# Edits to a nanobody against a Eubacteriales copper chaperone

The starting design was a 126-residue nanobody (VHH) that sat against helices and adjoining loops of its target, a copper chaperone from Eubacteriales. All structures and outcomes here reflect computed predictions of the interface, and none was measured in a lab.

Target sequence: MKEIIMELEDLSCPVCAQKVNDALKNVAGVENVDVSFNTGRAKVKFDPDRQSQDEIKKLVEKLGYGVKSIK

Starting design: QVQLQESGGGLVQAGGSLRLSCAASGSDLSFHTMGWYRQAPGKEREFVAGIDWIGNTDYADSVKGRFTISRDNAKNTVYLQMNSLKPEDTAVYYCAVAKYLLLRIGELRDEDYAYWGQGTQVTVSS

Computed backbone of the complex, before any changes:
Amino acid sequence: MKEIIMELEDLSCPVCAQKVNDALKNVAGVENVDVSFNTGRAKVKFDPDRQSQDEIKKLVEKLGYGVKSIK
Amino acid sequence: QVQLQESGGGLVQAGGSLRLSCAASGSDLSFHTMGWYRQAPGKEREFVAGIDWIGNTDYADSVKGRFTISRDNAKNTVYLQMNSLKPEDTAVYYCAVAKYLLLRIGELRDEDYAYWGQGTQVTVSS
């Protein structure tokens, strides 16, 4: 399993954070998600054999949120 | 709750064409893998075609070169263009959507489909 923290731009409300969280939880190969609008961070644990960090980033960007960095 | 509505089936002569549509409601399916399956009387349901969220496709060998799957995410709809139809293509055609987002076409399994349409009958006469 691989774990990443994405720092998101413009995550400004609890409803927005919940929508991102719900989408990420339904991604193939994702085990855990924690999205916080207070910190603007999304923590994602996923299986690197089934999913990639780059595709997760593309999903978040298509939902309308910039990805400032990934740790 | 996702709901799928197939349309475009009917009776057609061999060599003819039909275009099936599957309109989805209840959720945006842009990030889902979607597929078409068919079931002829007395046979098991079989895979026909699938398309993933980035547009990669897969086809059953029996339909390659004759059928084309496509999607229009703005309309939340997947299509199956069926050309050069044969009597053995006669079946009820089902649209299906995988539960998980970002599922690659090569990882798609029968148990991954969570939502199925009611089916549309295609009958190809000789």

Numbering is sequential along each chain and follows no antibody scheme. The binder's CDR3 supplied most of the interface. Its Leu101 made backbone-to-backbone hydrogen bonds with target Asn26 and Ala28, and its Leu102 lay among target Val27, Gln51, Glu55 and Leu59. On either side, binder Tyr100 and Leu103 touched target Ala28. Phe31 in CDR1 rested on target Leu59 and Lys62, and Trp53 in CDR2 on target Glu55.

## Trial 1: L101K

Lysine replaced binder Leu101, which lay against target Ala23, Asn26 and Val27. Basically, L101K pushed predicted binding neither up nor down, and the starting design remained the current lead.

The lysine kept the backbone pairing, still touched target Asn26 and Val27, and hydrogen-bonded to the backbone of Ala23. Its long aliphatic stem probably stood in for leucine.

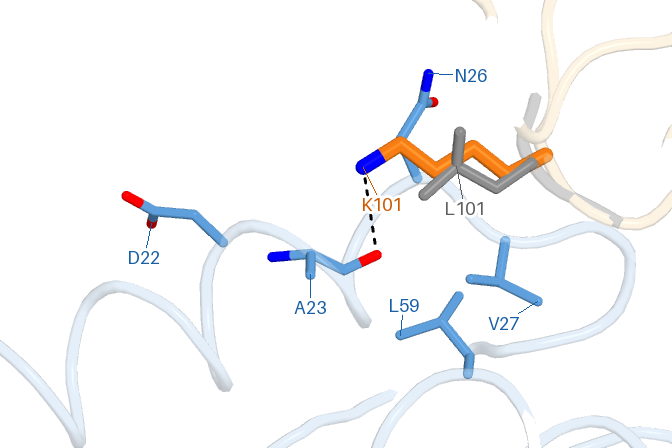
L101K beside target Ala23, Asn26 and Val27, with the old side chain in gray, the new one in orange and target residues in blue. Each close-up shows one of several predicted models, with close polar atoms joined by dashes; the text follows the consensus of the predictions, so the two can differ.

## Trial 2: L102I

Binder Leu102, nestled among target Val27, Gln51, Glu55 and Leu59, became isoleucine. As a variant of the current lead, L102I was a weaker predicted binder and was dropped.

The variant could not be placed reliably on the target. Isoleucine matches leucine in size but branches closer to the backbone, so shape may have mattered here.

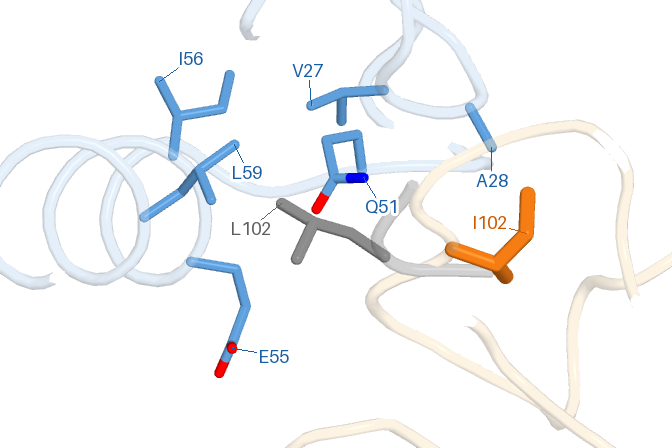
L102I among target Val27, Gln51, Glu55 and Leu59.

## Trial 3: K99H

Histidine replaced Lys99, a CDR3 residue that only grazed target Asn26. K99H left predicted affinity about as it was and was not carried forward.

The histidine formed a hydrogen bond to target Asn26. Such bonds compete with water at a protein surface, which may explain why this one brought no clear gain.

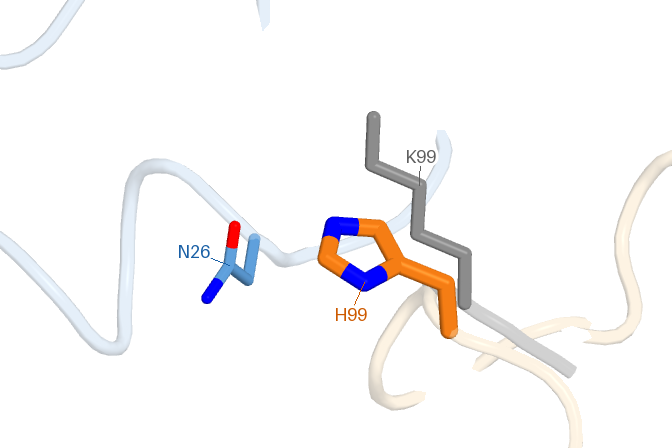
K99H next to target Asn26.

## Trial 4: R104L

Arg104 in CDR3, which had no lasting contact with the target, became a nonpolar leucine. The R104L variant was predicted to be less able to bind, so arginine stayed.

No dependable binding arrangement emerged. The contacts at this stage did not explain the loss.

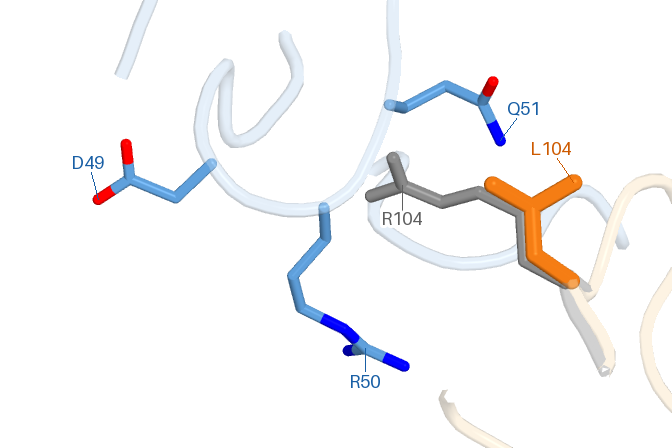
R104L near target Asp49, Arg50 and Gln51.

## Trial 5: L102F

Phenylalanine replaced binder Leu102 in its niche between target Val27, Gln51, Glu55 and Leu59. The L102F substitution reduced predicted affinity and was set aside.

The binder's position became uncertain. A broad, rigid ring, although hydrophobic, probably fitted poorly into the space that leucine had occupied.

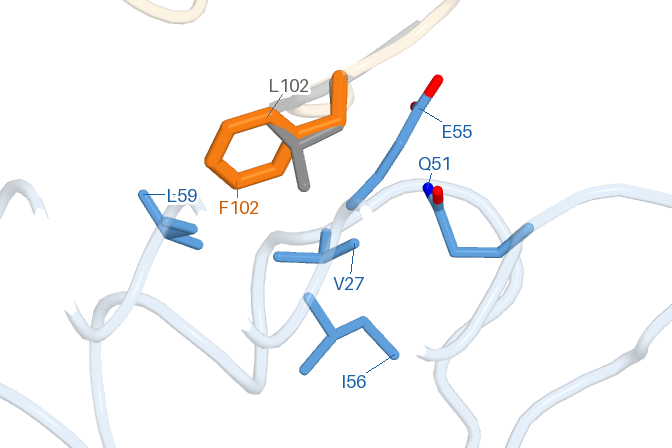
L102F, laid onto the earlier design's pose, among target Val27, Gln51, Glu55 and Leu59.

## Trial 6: W53R

Trp53 in CDR2, which leaned on target Glu55, became arginine. With the current lead as the baseline, W53R lowered predicted affinity, and tryptophan was retained.

Arginine could in principle have paired with the glutamate, but the modelling settled on no clear complex. Losing the flat indole surface may have hurt, as may bringing a positive charge near target Lys58.

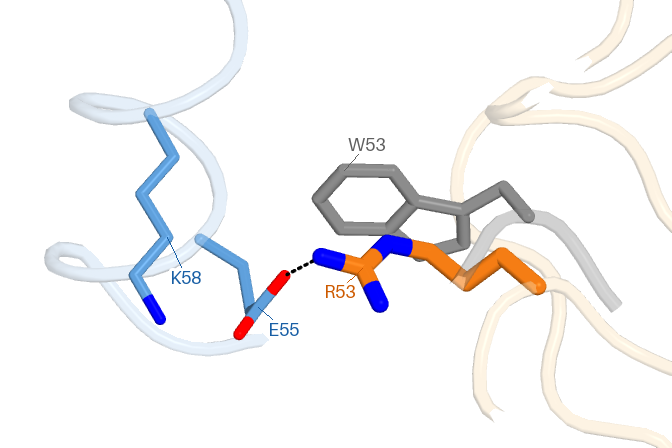
W53R beside target Glu55 and Lys58.

## Trial 7: R104E

Glutamate reversed the charge of binder Arg104, which had no consistent partner on the target. Basically, R104E pushed predicted binding downward and was discarded.

Where this variant sat was unclear. Repulsion from nearby target Asp49 was conceivable, but neutral leucine had also fared worse, suggesting that the loss of arginine itself mattered.

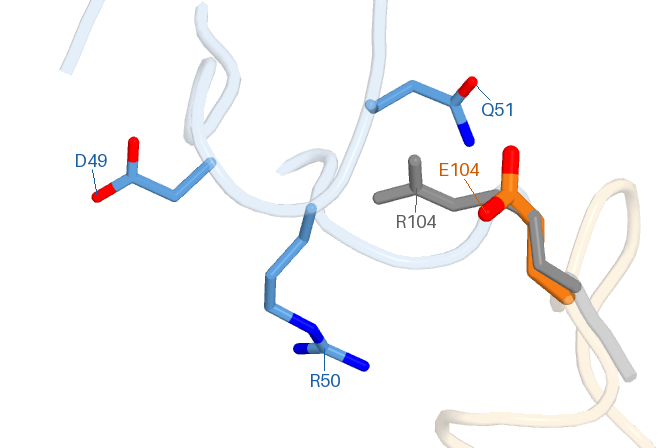
R104E near target Asp49, Arg50 and Gln51.

## Trial 8: L102G

Glycine removed the side chain with which binder Leu102 touched target Val27, Gln51, Glu55 and Leu59. Relative to the current lead, L102G was a weaker binder in the prediction and was not kept.

No trustworthy placement resulted. Glycine probably left the hydrophobic patch uncovered and made the loop more flexible.

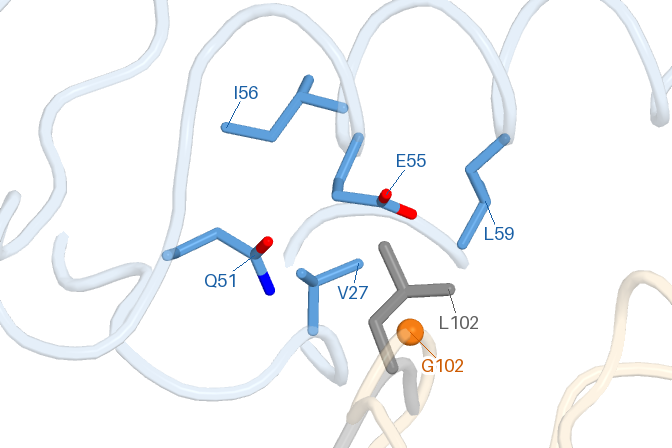
L102G among target Val27, Gln51, Glu55 and Leu59.

## Trial 9: Y113N

Tyr113, late in CDR3 and without regular contact with the target, became a smaller, polar asparagine. Y113N greatly improved predicted affinity, and this variant became the current lead.

The asparagine made no lasting contact either, so direct interactions did not explain the gain. An effect on how CDR3 folded and presented its binding residues was one possibility.

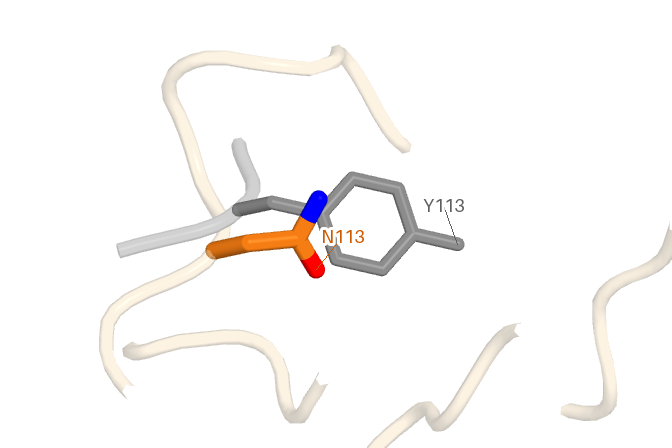
Y113N, with no target residue close enough to be drawn.

## Trial 10: L101I

Isoleucine replaced binder Leu101, which now touched target Leu59 as well as Ala23, Asn26 and Val27. The L101I variant was predicted to be less able to bind, and the current lead stood.

The backbone pairing survived, but contact with target Ala23 disappeared, and binder Leu102 no longer rested against target Gln51 and Glu55. Binder Arg109 also came near the like-charged target Arg50. In this background, the altered branching may have shifted the loop unfavorably.

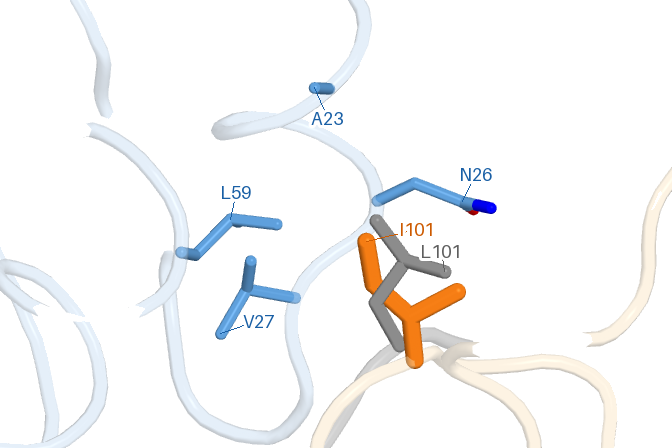
L101I beside target Ala23, Asn26, Val27 and Leu59.

## Trial 11: L102V

Valine replaced binder Leu102, which touched target Val27, Gln51, Glu55 and Leu59 and also had a backbone hydrogen bond to Gln51. The L102V substitution sharply reduced predicted affinity and was rejected.

The complex could not be modelled with any certainty. Valine branches near the backbone like isoleucine and is shorter, so it probably could not reach as leucine did.

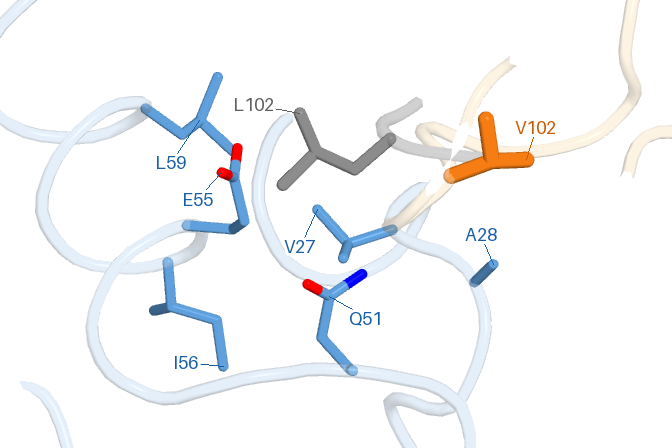
L102V among target Val27, Gln51, Glu55 and Leu59.

## Trial 12: Y100E

Tyr100 in CDR3, which rested on target Ala28, became glutamate. With the current lead as the baseline, Y100E raised predicted affinity, and it was carried forward alongside Y113N.

The glutamate kept the contact with target Ala28 and added a salt bridge to target Arg50. The aromatic ring was apparently dispensable, and pairing with the positive charge on that target loop was the likely benefit.

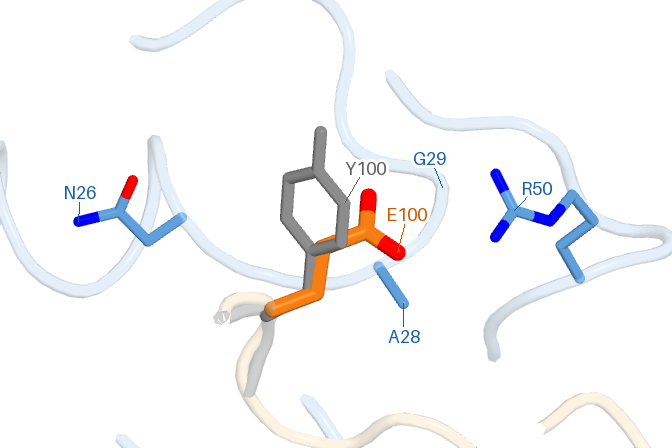
Y100E beside target Asn26, Ala28, Gly29 and Arg50.

## Trial 13: L102Y

Binder Leu102, still set among target Val27, Gln51, Glu55 and Leu59, became tyrosine. Basically, L102Y pushed predicted binding steeply downward, and leucine stayed.

The variant found no well-defined seat on the target. As with phenylalanine, the ring was probably the wrong shape, and its hydroxyl may have been costly to bury.

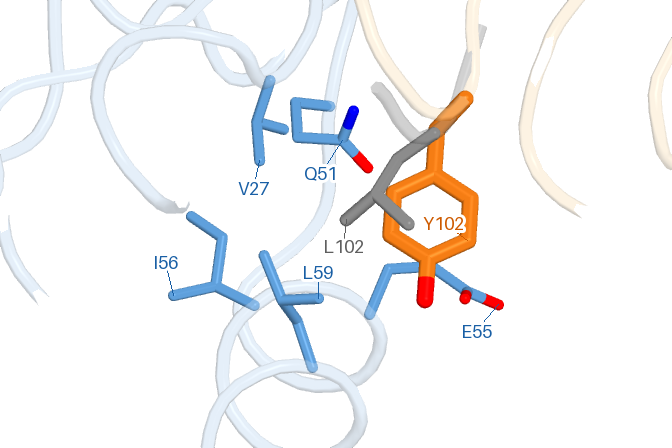
L102Y among target Val27, Gln51, Glu55 and Leu59.

## Trial 14: I54N+L101I+E107D

In CDR2, Ile54, which brushed target Glu55, became asparagine. In CDR3, Leu101, lying against target Ala23, Asn26 and Val27, became isoleucine, and Glu107, which just reached target Arg50, became aspartate. As a variant of the current lead, I54N+L101I+E107D was a far stronger predicted binder, and all three edits were carried forward.

Binder Asn54 hydrogen-bonded to target Glu55 and Lys58. Binder Ile101 kept the backbone pairing and touched target Val27 and Leu59, while binder Asp107 stayed in marginal contact with target Arg50. Elsewhere, binder Trp53 gained a hydrogen bond to target Glu55, binder Lys99 gained a backbone hydrogen bond to target Asn26, and binder Leu102 lost its packing against target Gln51.

A polar amide plausibly suited the charged face of the helix better than isoleucine had. Still, no single edit could be credited. L101I alone had fared worse in an earlier background, and here it may have helped or merely been outweighed.

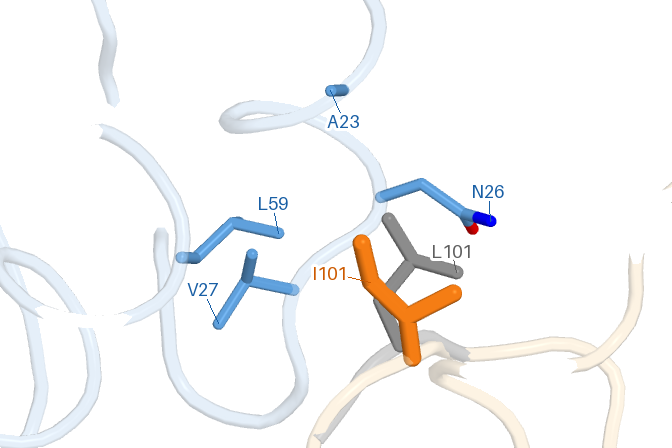
L101I beside target Ala23, Asn26, Val27 and Leu59.

## Trial 15: L102I

Isoleucine again replaced binder Leu102, which now touched target Val27, Glu55 and Leu59 and made a backbone hydrogen bond to Gln51. L102I greatly weakened predicted affinity and was not adopted.

The isoleucine kept these interactions except the contact with target Glu55, and binder Ile101 gained contact with target Asn26. Earlier branching probably left the side chain less snug against the helix.

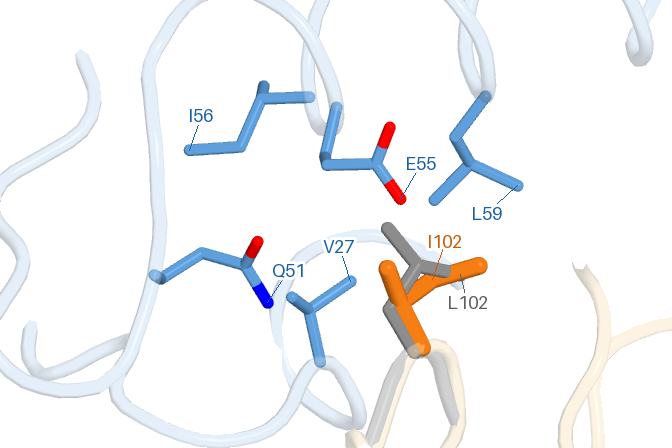
L102I among target Val27, Gln51, Glu55 and Leu59.

## Trial 16: L102Y

Tyrosine was also tried again at binder Leu102, with its contacts to target Val27, Glu55 and Leu59 and its backbone bond to Gln51. The L102Y variant was predicted to be far less able to bind, leaving the current lead unchanged.

The tyrosine lay against the same residues but lost the bond to target Gln51. Target Lys58 also lost its contact with binder Trp53 and its hydrogen bond with binder Asn54. Making room for the ring may have displaced CDR2.

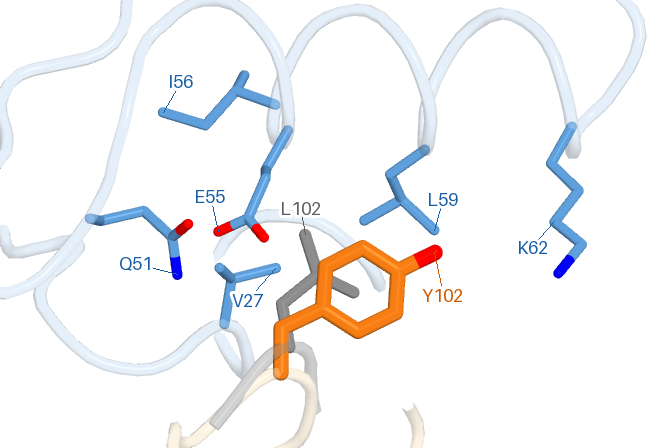
L102Y among target Val27, Gln51, Glu55, Leu59 and Lys62.

## Trial 17: L103F

Leu103 in CDR3, which lay against target Ala28, became phenylalanine. The L103F substitution greatly reduced predicted affinity and was dropped.

The ring still touched target Ala28. Binder Arg104 gained a hydrogen bond to the backbone of target Arg50, while binder Lys99 lost its backbone bond to target Asn26. The extra bulk may have nudged the loop, though these modest changes did not account for so large a loss.

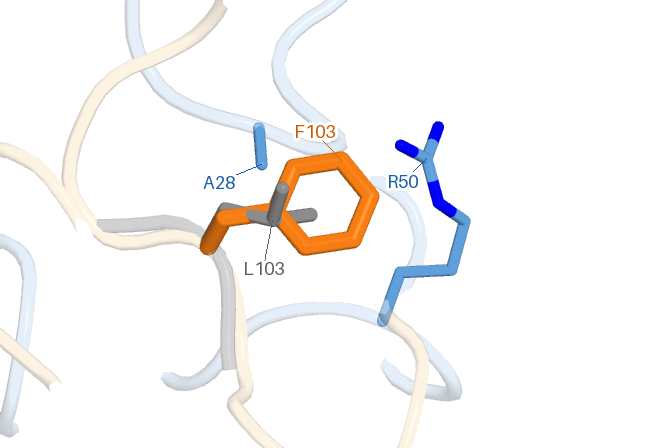
L103F beside target Ala28 and Arg50.

## Trial 18: L103P

Proline replaced binder Leu103 at the same contact with target Ala28. Against the current lead, L103P lowered predicted affinity by a wide margin, so leucine was retained.

No convincing bound arrangement appeared. Proline restricts the backbone and lacks an amide hydrogen, so it may have distorted the adjoining stretch that paired with the target.

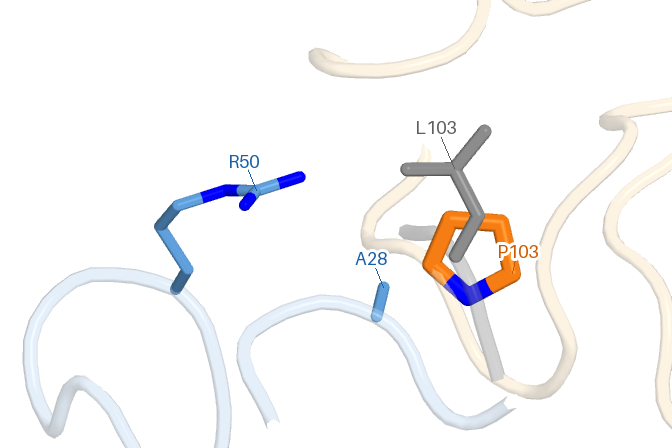
L103P beside target Ala28 and Arg50.

## Trial 19: R104I

Isoleucine replaced binder Arg104, which by now hydrogen-bonded to the backbone of target Asp49 and lay against target Arg50. Basically, R104I pushed predicted binding far downward and was not kept.

The isoleucine held no persistent contact with the target. Its short, nonpolar side chain probably could replace neither arginine's reach nor its hydrogen bonding.

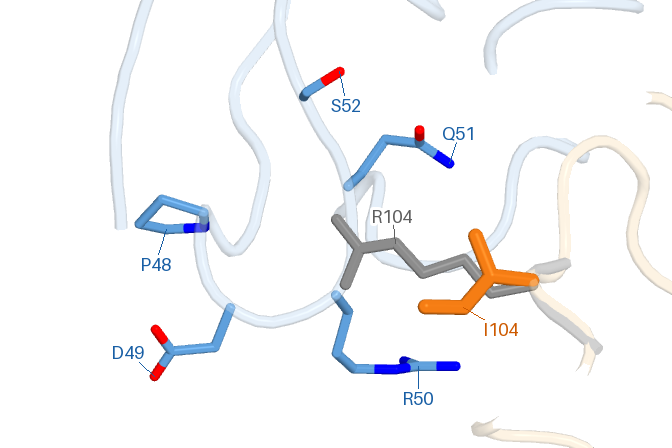
R104I near target Asp49, Arg50 and Gln51.

## Final design: I54N+Y100E+L101I+E107D+Y113N

The best design overall came from trial 14. It was predicted to bind far better than the starting design, and its interface was modelled with confidence.

Final sequence: QVQLQESGGGLVQAGGSLRLSCAASGSDLSFHTMGWYRQAPGKEREFVAGIDWNGNTDYADSVKGRFTISRDNAKNTVYLQMNSLKPEDTAVYYCAVAKEILLRIGDLRDEDNAYWGQGTQVTVSS

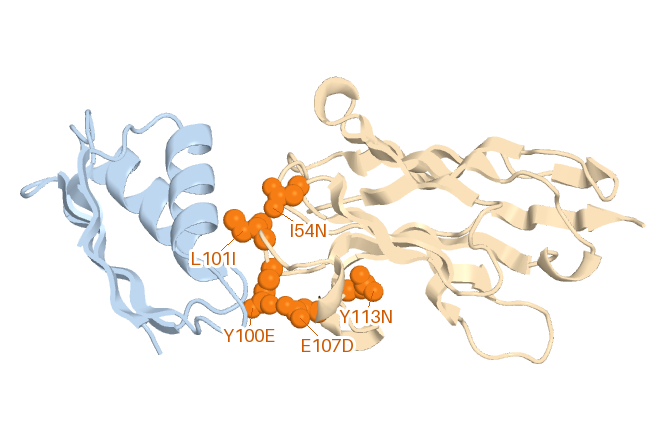
The whole final complex, with the target in pale blue, the binder in pale orange and side chains that differ from the start as orange spheres.

## What this target wants from a binder

The predictions favored a CDR3 that paired its backbone with target Asn26 and Ala28 and covered the hydrophobic patch at target Val27 and Leu59. Binder position 102 called for leucine, which outperformed smaller, beta-branched and aromatic replacements. Position 101 kept its backbone bonds with leucine, lysine or isoleucine, although isoleucine was favored only in company with other edits. Leucine was preferred at binder position 103, against target Ala28. Binder Phe31 covered target Leu59, Lys62 and Leu63 but was never varied.

Around that core, the predictions favored polar partners for the target's charged surface. Binder Glu100 paired with target Arg50, and binder Arg104 reached the backbone of target Asp49. In CDR2, Trp53 and Asn54 met target Glu55 and Lys58, though the asparagine was never tested alone. Asparagine was also strongly favored over tyrosine at binder position 113, for reasons the contacts did not reveal.

On the binder, the predictions argued against replacing Leu102, even with its isomer, against phenylalanine or proline at 103, against arginine at 53, and against trading Arg104 for an aliphatic or acidic side chain.